Student: The target is thioredoxin domain-containing protein 17 from Calyptratae, or possibly one domain of it: MVRLEYTKGFDGFEKSISQLAQNNAKLFVYFTGEKDDKGVSWCPDCNVAGPKVEAAVKEFAGDDATFLTVDVGNRPFWKDMKNPFREDSRLKLMVIPTLIRWKTVIRLEGDQCEKPDLLEMFFNED

The starting design is an 83-residue minibinder: QEEAKKLSSSERRRVIRSIRRLKALIRIITKALKELAAIMSENKDLTFEEKKKIHKIMSPLQVILLKLMRQLRRAEKKLKKSQ

This is the structural model for those sequences.
Amino acid sequence: MVRLEYTKGFDGFEKSISQLAQNNAKLFVYFTGEKDDKGVSWCPDCNVAGPKVEAAVKEFAGDDATFLTVDVGNRPFWKDMKNPFREDSRLKLMVIPTLIRWKTVIRLEGDQCEKPDLLEMFFNED
Amino acid sequence: QEEAKKLSSSERRRVIRSIRRLKALIRIITKALKELAAIMSENKDLTFEEKKKIHKIMSPLQVILLKLMRQLRRAEKKLKKSQ
């Protein structure tokens, strides 16, 4: 089963990437909005995609891969166009949810993250 | 039980040509995505609306890239099994 990791905020993201991306490790990164006590995100698209992404990663990702969930924070932080997730040259996020195969050009963004066929192709490298 | 089907010489040549075409298309789309991403990251003069337009170009290219990569993996497996 794929290794599941979680972090919150940009500082957490940077620390996690520095540890998890060593030696060209297979790393999938998922950016999503903060959830409340009931597990509901302020980001409606994230609530639609989340269960589908979770199911697809467990079914299709290899045992040699890591799936890192990055909580980008609350709505005011995300809507600030100067936030570090939008500014980072490796990220340049325009939308959440976003899935990235780390160190490749491959991404799924927005409503692409809820489409089972795309999720299968994104996680299944065999 | 399924048995691996051997390819004729003509079928094998067609698969090899398909692999070459798929690799060429993947290279072109990957290069286009890298160039568009570089424009987004390196050009600080872009407005939000200009970034949205570039993003709208990149989005369908991501889907095409994933589909081509799947087709390439399938063709490579077919060729390998024909040995």
């Amino acid at each position: 089963m794929v290794r599941l990791e979680y972090t919150k905020g940009f500082d957490g993201f940077e620390k996690s990437i520095s540890q998890l991306a060593q030696n060209n490790a297979k790393l999938f990164v998922y950016f999503t909005g903060e959830k409340d006590d009931k597990g509901v995100s302020w980001c409606p698209d994230c609530n639609v995609a989340g269960p589908k992404v979770e199911a697809a990663v467990k079914e299709f990702a290899g045992d040699d891969a890591t799936f890192l969930t990055v909580d980008v924070g609350n709505r005011p932080f995300w809507k600030d166009m100067k936030n570090p997730f939008r500014e980072d040259s490796r990220l340049k996020l325009m939308v959440i949810p976003t899935l990235i195969r780390w160190k490749t050009v491959i991404r799924l963004e927005g409503d692409q993250c809820e489409k089972p066929d795309l999720l299968e192709m994104f996680f299944n490298e065999d | 039980q399924e048995e691996a089907k051997k390819l004729s010489s003509s079928e094998r040549r067609r698969v090899i040509r398909s692999i070459r075409r798929l690799k060429a298309l993947i290279r072109i789309i990957t290069k286009a995505l890298k160039e568009l991403a570089a424009i987004m990251s390196e050009n600080k003069d872009l407005t939000f609306e200009e970034k949205k337009k570039i993003h709208k170009i990149m989005s369908p290219l991501q889907v095409i890239l994933l589909k081509l990569m799947r087709q390439l993996r399938r063709a490579e497996k077919k060729l390998k099994k024909s040995q």

Where do they meet?

Tutor: The binder's second helix, helped by its first, lies across target strand residues Arg107 to Glu109, a helical stretch including Gln112, Asp117, Leu118 and Met121, and loops bearing Lys92, Met94, Val105 and Ile106. Residues we name from 81 upward are the target's; lower numbers are the binder's. All structures and effects on binding here are computed predictions, not measurements. Each round is compared with the baseline, the best design so far.

Student: The first substitution is F48E. Phe48 rests against the target's Met81 and Met94. What happens?

Tutor: Predicted binding is essentially unchanged. Glu48 only grazes Met81, and binder Lys51 is no longer close to the like-charged Lys92. The ring seems dispensable, though that relief could mask a cost. The baseline stays.

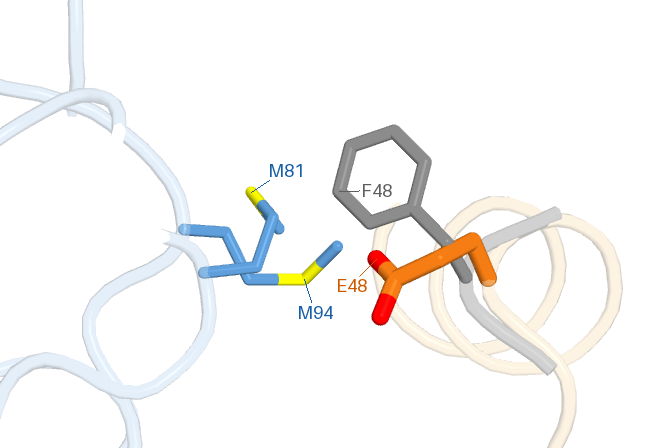
F48E beside target Met81 and Met94, with the old side chain gray, the new one orange and target residues blue. The close-ups each come from a single predicted structure, whose polar contacts are dashed; the text follows the consensus of the predictions, so the two can differ.

Student: What about M69Y? Met69 leans on the target's Ile106.

Tutor: The modelled interaction gets weaker, so Met69 stays. Tyrosine hardly reaches Ile106; its rigid ring probably fits less readily than flexible methionine.

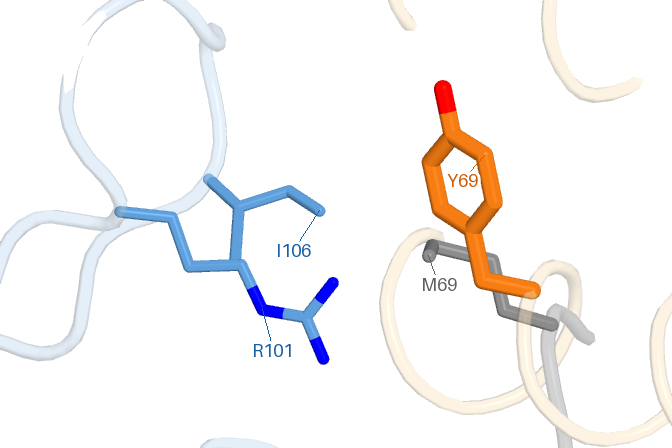
M69Y with target Arg101 and Ile106.

Student: And M69L, at that same Ile106 contact?

Tutor: Predicted binding is about the same, and the baseline holds. Leucine also only brushes Ile106, so lost contact alone cannot explain tyrosine's result. Its bulk or polar hydroxyl is a likelier cause.

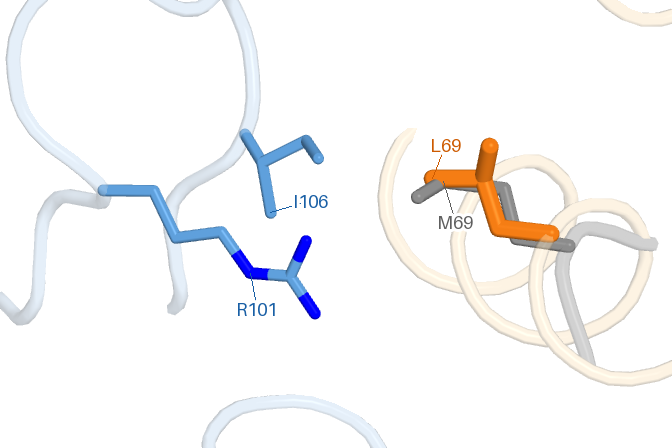
M69L with target Arg101 and Ile106.

Student: Next is K51G. Lys51 touches the target's Met94 and sits near Lys92, another positive charge.

Tutor: The calculation shows no real preference, so Lys51 remains. Glycine removes the repulsion but also most of the Met94 contact, and these effects may cancel.

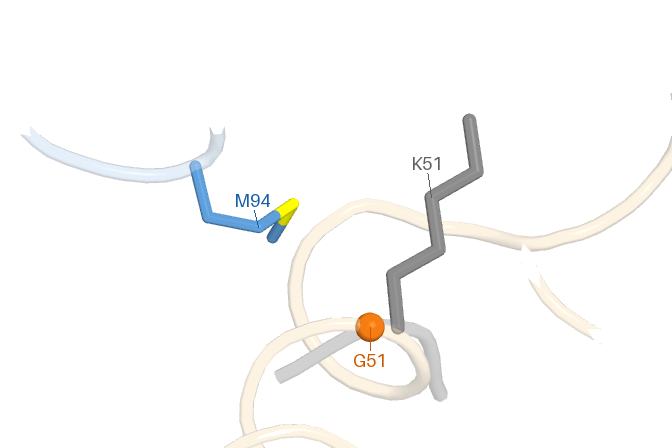
K51G with target Met94.

Student: How about Q62L/M69Y? Gln62 hydrogen-bonds to the target backbone at Val105 and Arg107 and lies against Ile106 and Arg107, while Met69 meets Ile106.

Tutor: This is a poorer predicted binder and is dropped. Leu62 touches Arg107 and Glu109 but cannot make those hydrogen bonds. Tyr69 contacts Ile106, and contacts shift elsewhere, with binder Leu33 and Lys34 leaving Val105. Since M69Y is disfavored alone, we cannot assign the loss to Leu62.

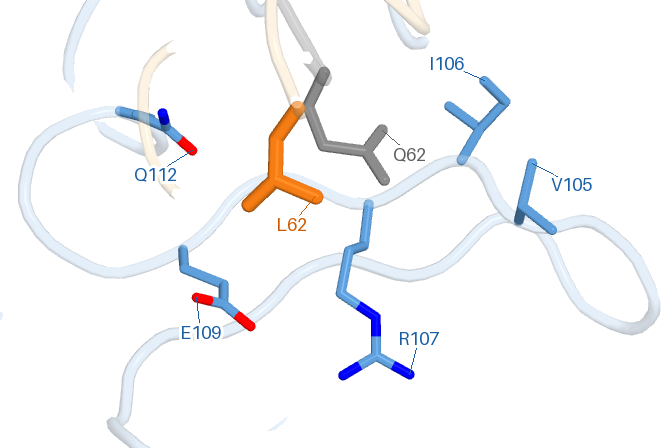
Q62L with target Val105, Ile106, Arg107, Glu109 and Gln112.

Student: Then M40L/K51E. Met40 and Lys51 both touch the target's Met94, with Lys51 near Lys92.

Tutor: Predicted binding is improved, and both substitutions enter the baseline. Glu51 forms a salt bridge with Lys92 while still touching Met94, and Leu40 now lies against Lys92. Turning repulsion into attraction is a plausible reason, and would fit glycine gaining nothing, but neither substitution is tested alone.

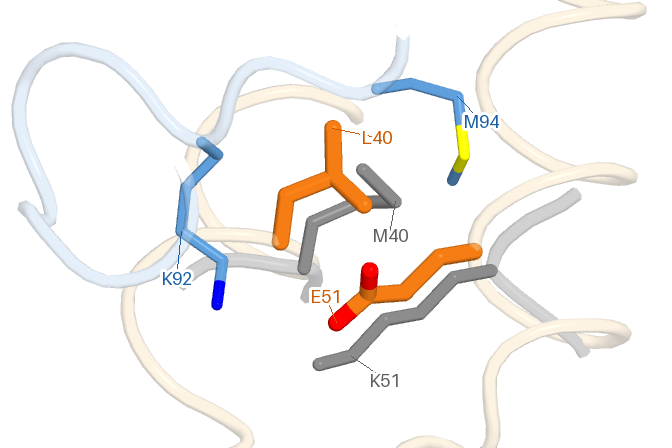
K51E and M40L with target Lys92 and Met94.

Student: What does V63L/R73N do? Val63 contacts the target's Leu118. Arg73, near the positive Arg101, hydrogen-bonds to the backbone of Asn124, Glu125 and Asp126.

Tutor: It is predicted to destabilize the complex severely, so it is discarded. Leu63 still meets Leu118, but Asn73 loses those hydrogen bonds and touches only Asp126. Binder Arg70 also switches its salt bridge from Asp117 to Glu120. Asparagine may be too short to hold the target's acidic tail, or leucine may crowd the interface.

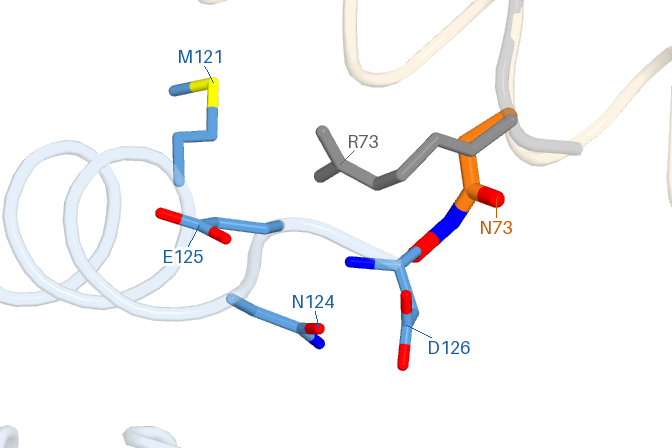
R73N with target Met121, Asn124, Glu125 and Asp126.

Student: Now S59R. Ser59 hydrogen-bonds with the target's Gln112.

Tutor: The modelled interaction gets stronger, and Arg59 joins the baseline. It keeps a hydrogen bond with Gln112, lies along Gln112 and Glu109, bonds to the Glu109 backbone and forms a salt bridge with Asp111. A long, positive side chain apparently suits this acidic patch, reaching partners that serine cannot.

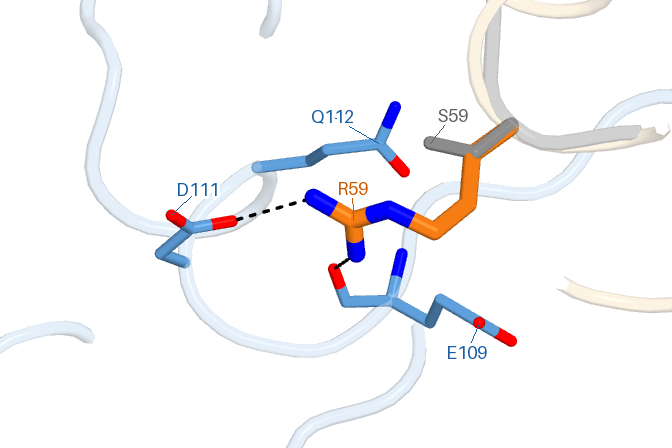
S59R with target Glu109, Asp111 and Gln112.

Student: K34E reverses a charge on the first helix, where Lys34 touches the target's Val105. Does that matter?

Tutor: Predicted binding hardly moves, and Lys34 is retained. Glu34 touches Val105 too, so the contact probably depends on the side chain's carbon portion more than its charge.

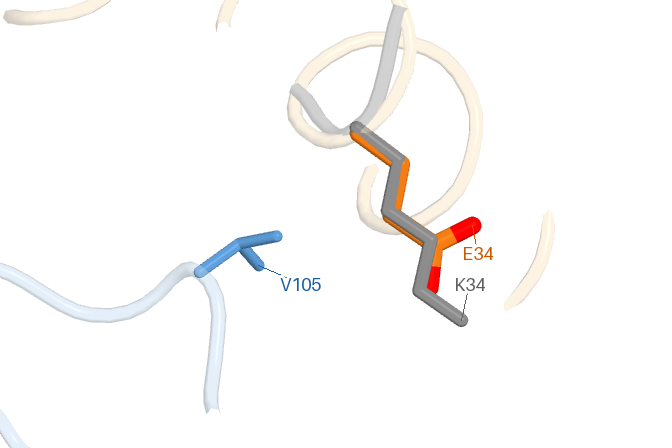
K34E with target Val105.

Student: And A4D? Ala4, in a binder loop, has no lasting contact with the target.

Tutor: It is neither favored nor disfavored, leaving the baseline as it is. Asp4 likewise finds no partner.

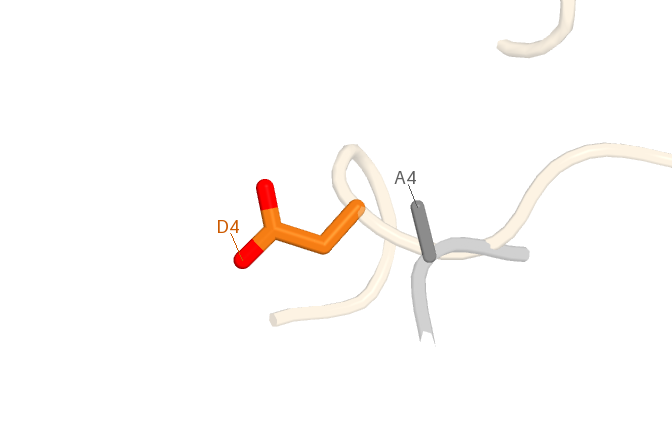
A4D, with no target residue near enough to draw.

Student: What of Q62T/K77R? Gln62 has its backbone bonds to target Val105 and Arg107, and Lys77 just skims Asp126.

Tutor: Predicted binding stays level, so neither is kept. Arg77 also skims Asp126. Thr62 gives up the hydrogen bonds but still touches Ile106, which binder Leu66 now contacts too. That packing may compensate, and the bonds look less essential than their position suggests.

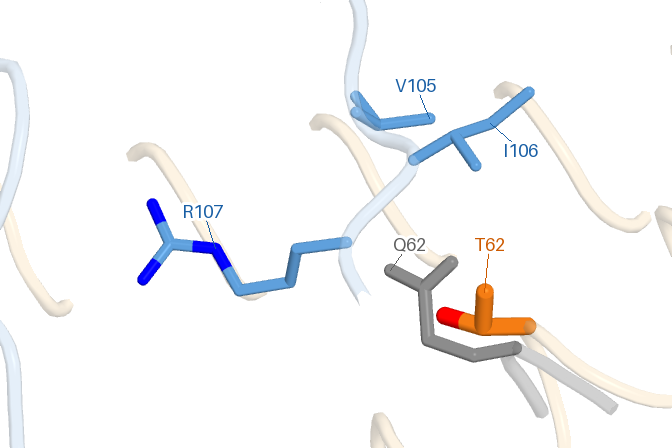
Q62T with target Val105, Ile106 and Arg107.

Student: Next comes E76R. Glu76 has no persistent target contact.

Tutor: The modelled interaction is about as strong as before, and Glu76 stays. Arg76 finds no partner either. Binder Arg70 gains a salt bridge with Glu120, without evident benefit.

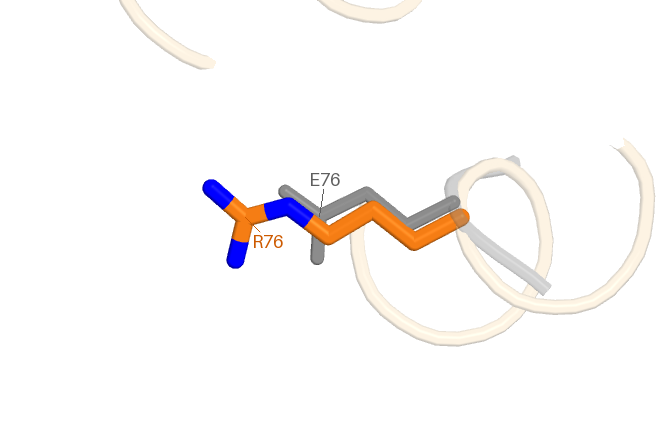
E76R, with no target residue near enough to draw.

Student: How does R17A/Q62T fare? Arg17 makes no regular target contact, and Gln62 sits against Val105 through Arg107.

Tutor: Predicted binding is effectively unchanged, as is the baseline. Ala17 stays clear of the target, and Thr62 and Leu66 again touch Ile106. Some contacts lapse, including binder Leu40 with Lys92, but threonine is tolerated in both pairings.

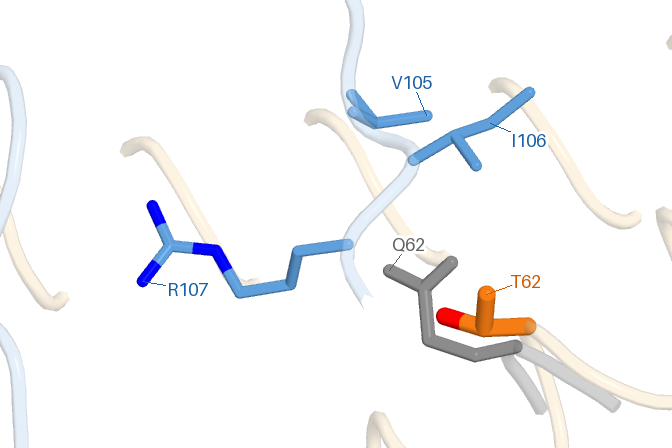
Q62T with target Val105, Ile106 and Arg107.

Student: And Q62E, replacing that same hydrogen-bonding glutamine?

Tutor: The calculation strongly disfavors it, so Gln62 remains. Glu62 touches Arg107 but loses Ile106 and the backbone bonds. Threonine loses those bonds too, so charge is the likelier problem: a carboxylate cannot donate hydrogen bonds and is costly to enclose beside backbone carbonyls. A new salt bridge from binder Arg59 to Glu109 does not rescue it.

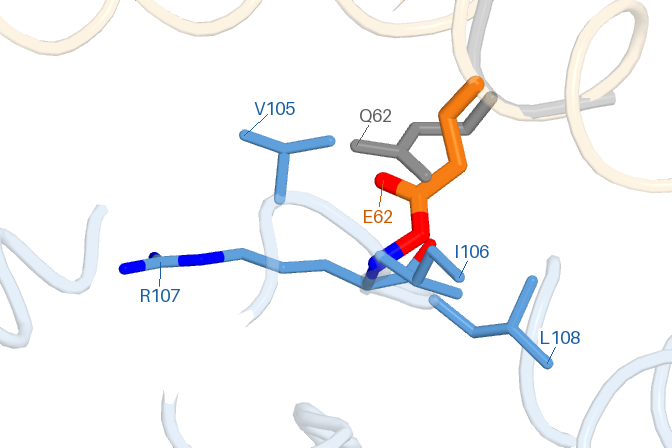
Q62E with target Val105, Ile106, Arg107 and Leu108.

Student: Then V63I/R73Q. Val63 meets the target's Leu118, while Arg73 bonds to the Asn124 backbone and lies against Glu125 and Asp126.

Tutor: Predicted binding is reduced, and the pair is set aside. Ile63 keeps Leu118, and Gln73 hydrogen-bonds to the backbone from Asn124 to Asp126, so the contacts do not readily explain the loss. Both this pair and V63L/R73N enlarge position 63 and remove a positive charge by the acidic tail; either could be responsible.

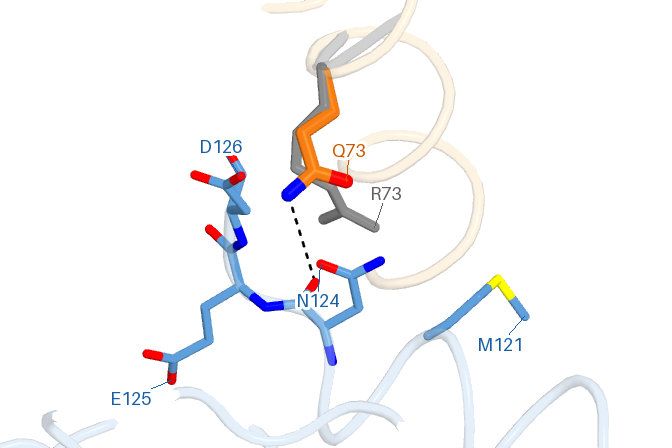
R73Q with target Met121, Asn124, Glu125 and Asp126.

Student: What about R59T/R70E? Arg59 engages the target's Glu109, Asp111 and Gln112. Arg70 pairs with Asp117 and touches Met121.

Tutor: The result is a much poorer predicted binder, so both arginines stay. Thr59 scarcely reaches Glu109 and Gln112, and Glu70 keeps only Met121. The salt bridges to Asp111 and Asp117 vanish, and binder Arg73 loses Asn124 and Glu125. Stripping positive charge from opposite an acidic surface is the likely cause, though each substitution's share is unknown.

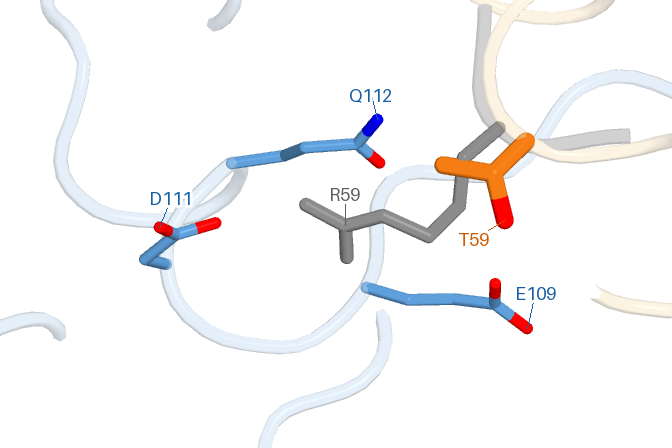
R59T with target Glu109, Asp111 and Gln112.

Student: Now L33F/S41Y. Leu33 contacts the target's Val105, and Ser41 contacts Ser89.

Tutor: The modelled interaction gets far weaker, and neither is adopted. Phe33 still touches Val105, while Tyr41 meets Lys92 instead of Ser89. Binder Leu40 and His55 lose their hold on Lys92, and Arg59 no longer lies against Glu109. One or both rings may be too bulky, nudging the helices out of place.

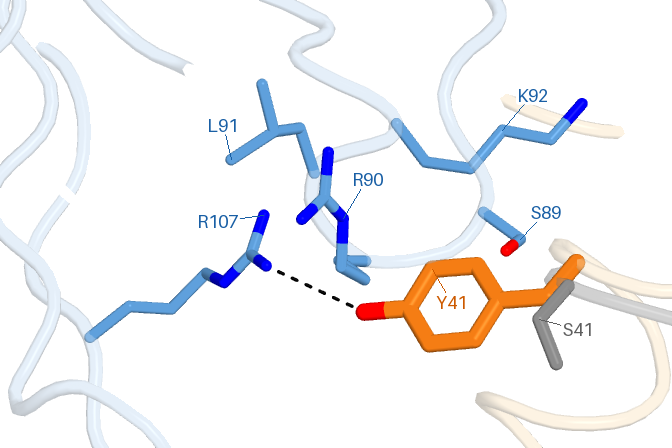
S41Y with target Ser89, Arg90, Leu91, Lys92 and Arg107.

Student: And M69L on the present baseline, where Met69 still leans on the target's Ile106?

Tutor: Again predicted binding is about unchanged, so Met69 stays. Leucine only brushes Ile106, suggesting that close packing here contributes little.

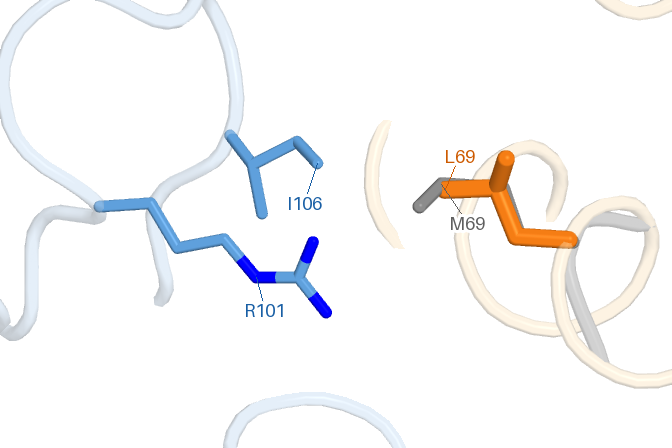
M69L with target Arg101 and Ile106.

Student: Which design comes out best?

Tutor: The one carrying M40L/K51E/S59R, a better predicted binder than the start, with a confidently modelled interface: QEEAKKLSSSERRRVIRSIRRLKALIRIITKALKELAAILSENKDLTFEEEKKIHKIMRPLQVILLKLMRQLRRAEKKLKKSQ

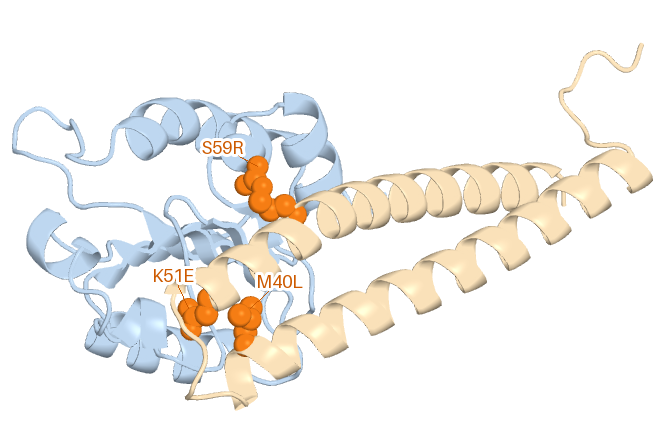
The final complex, with the target pale blue, the binder pale orange and side chains that differ from the start as orange spheres.

Student: So what does this target want from a binder?

Tutor: The predictions favor matching its charges along the binder's second helix. The clearest case is Arg59, facing the target's Glu109, Asp111 and Gln112. They also favor Glu51 together with Leu40 at Lys92, and retaining Arg70 by Asp117 and Arg73 by the acidic tail, although that evidence comes from paired substitutions.

Between these, position 62 suits neutral glutamine or threonine against the target's Ile106, and position 69 takes methionine or leucine. Val63 on Leu118 is best left small, pending a separate test. His55 at Glu109, Leu66 at Leu108 and Met121, and Lys67 at Met121 fill out the modelled interface but are never varied. Positions 4, 17, 34, 48, 76 and 77 tolerate the changes tried.

The calculation disfavors glutamate at 62, tyrosine at 69, aromatic rings at 33 and 41 together, and every pairing tried that removes an arginine from 59, 70 or 73.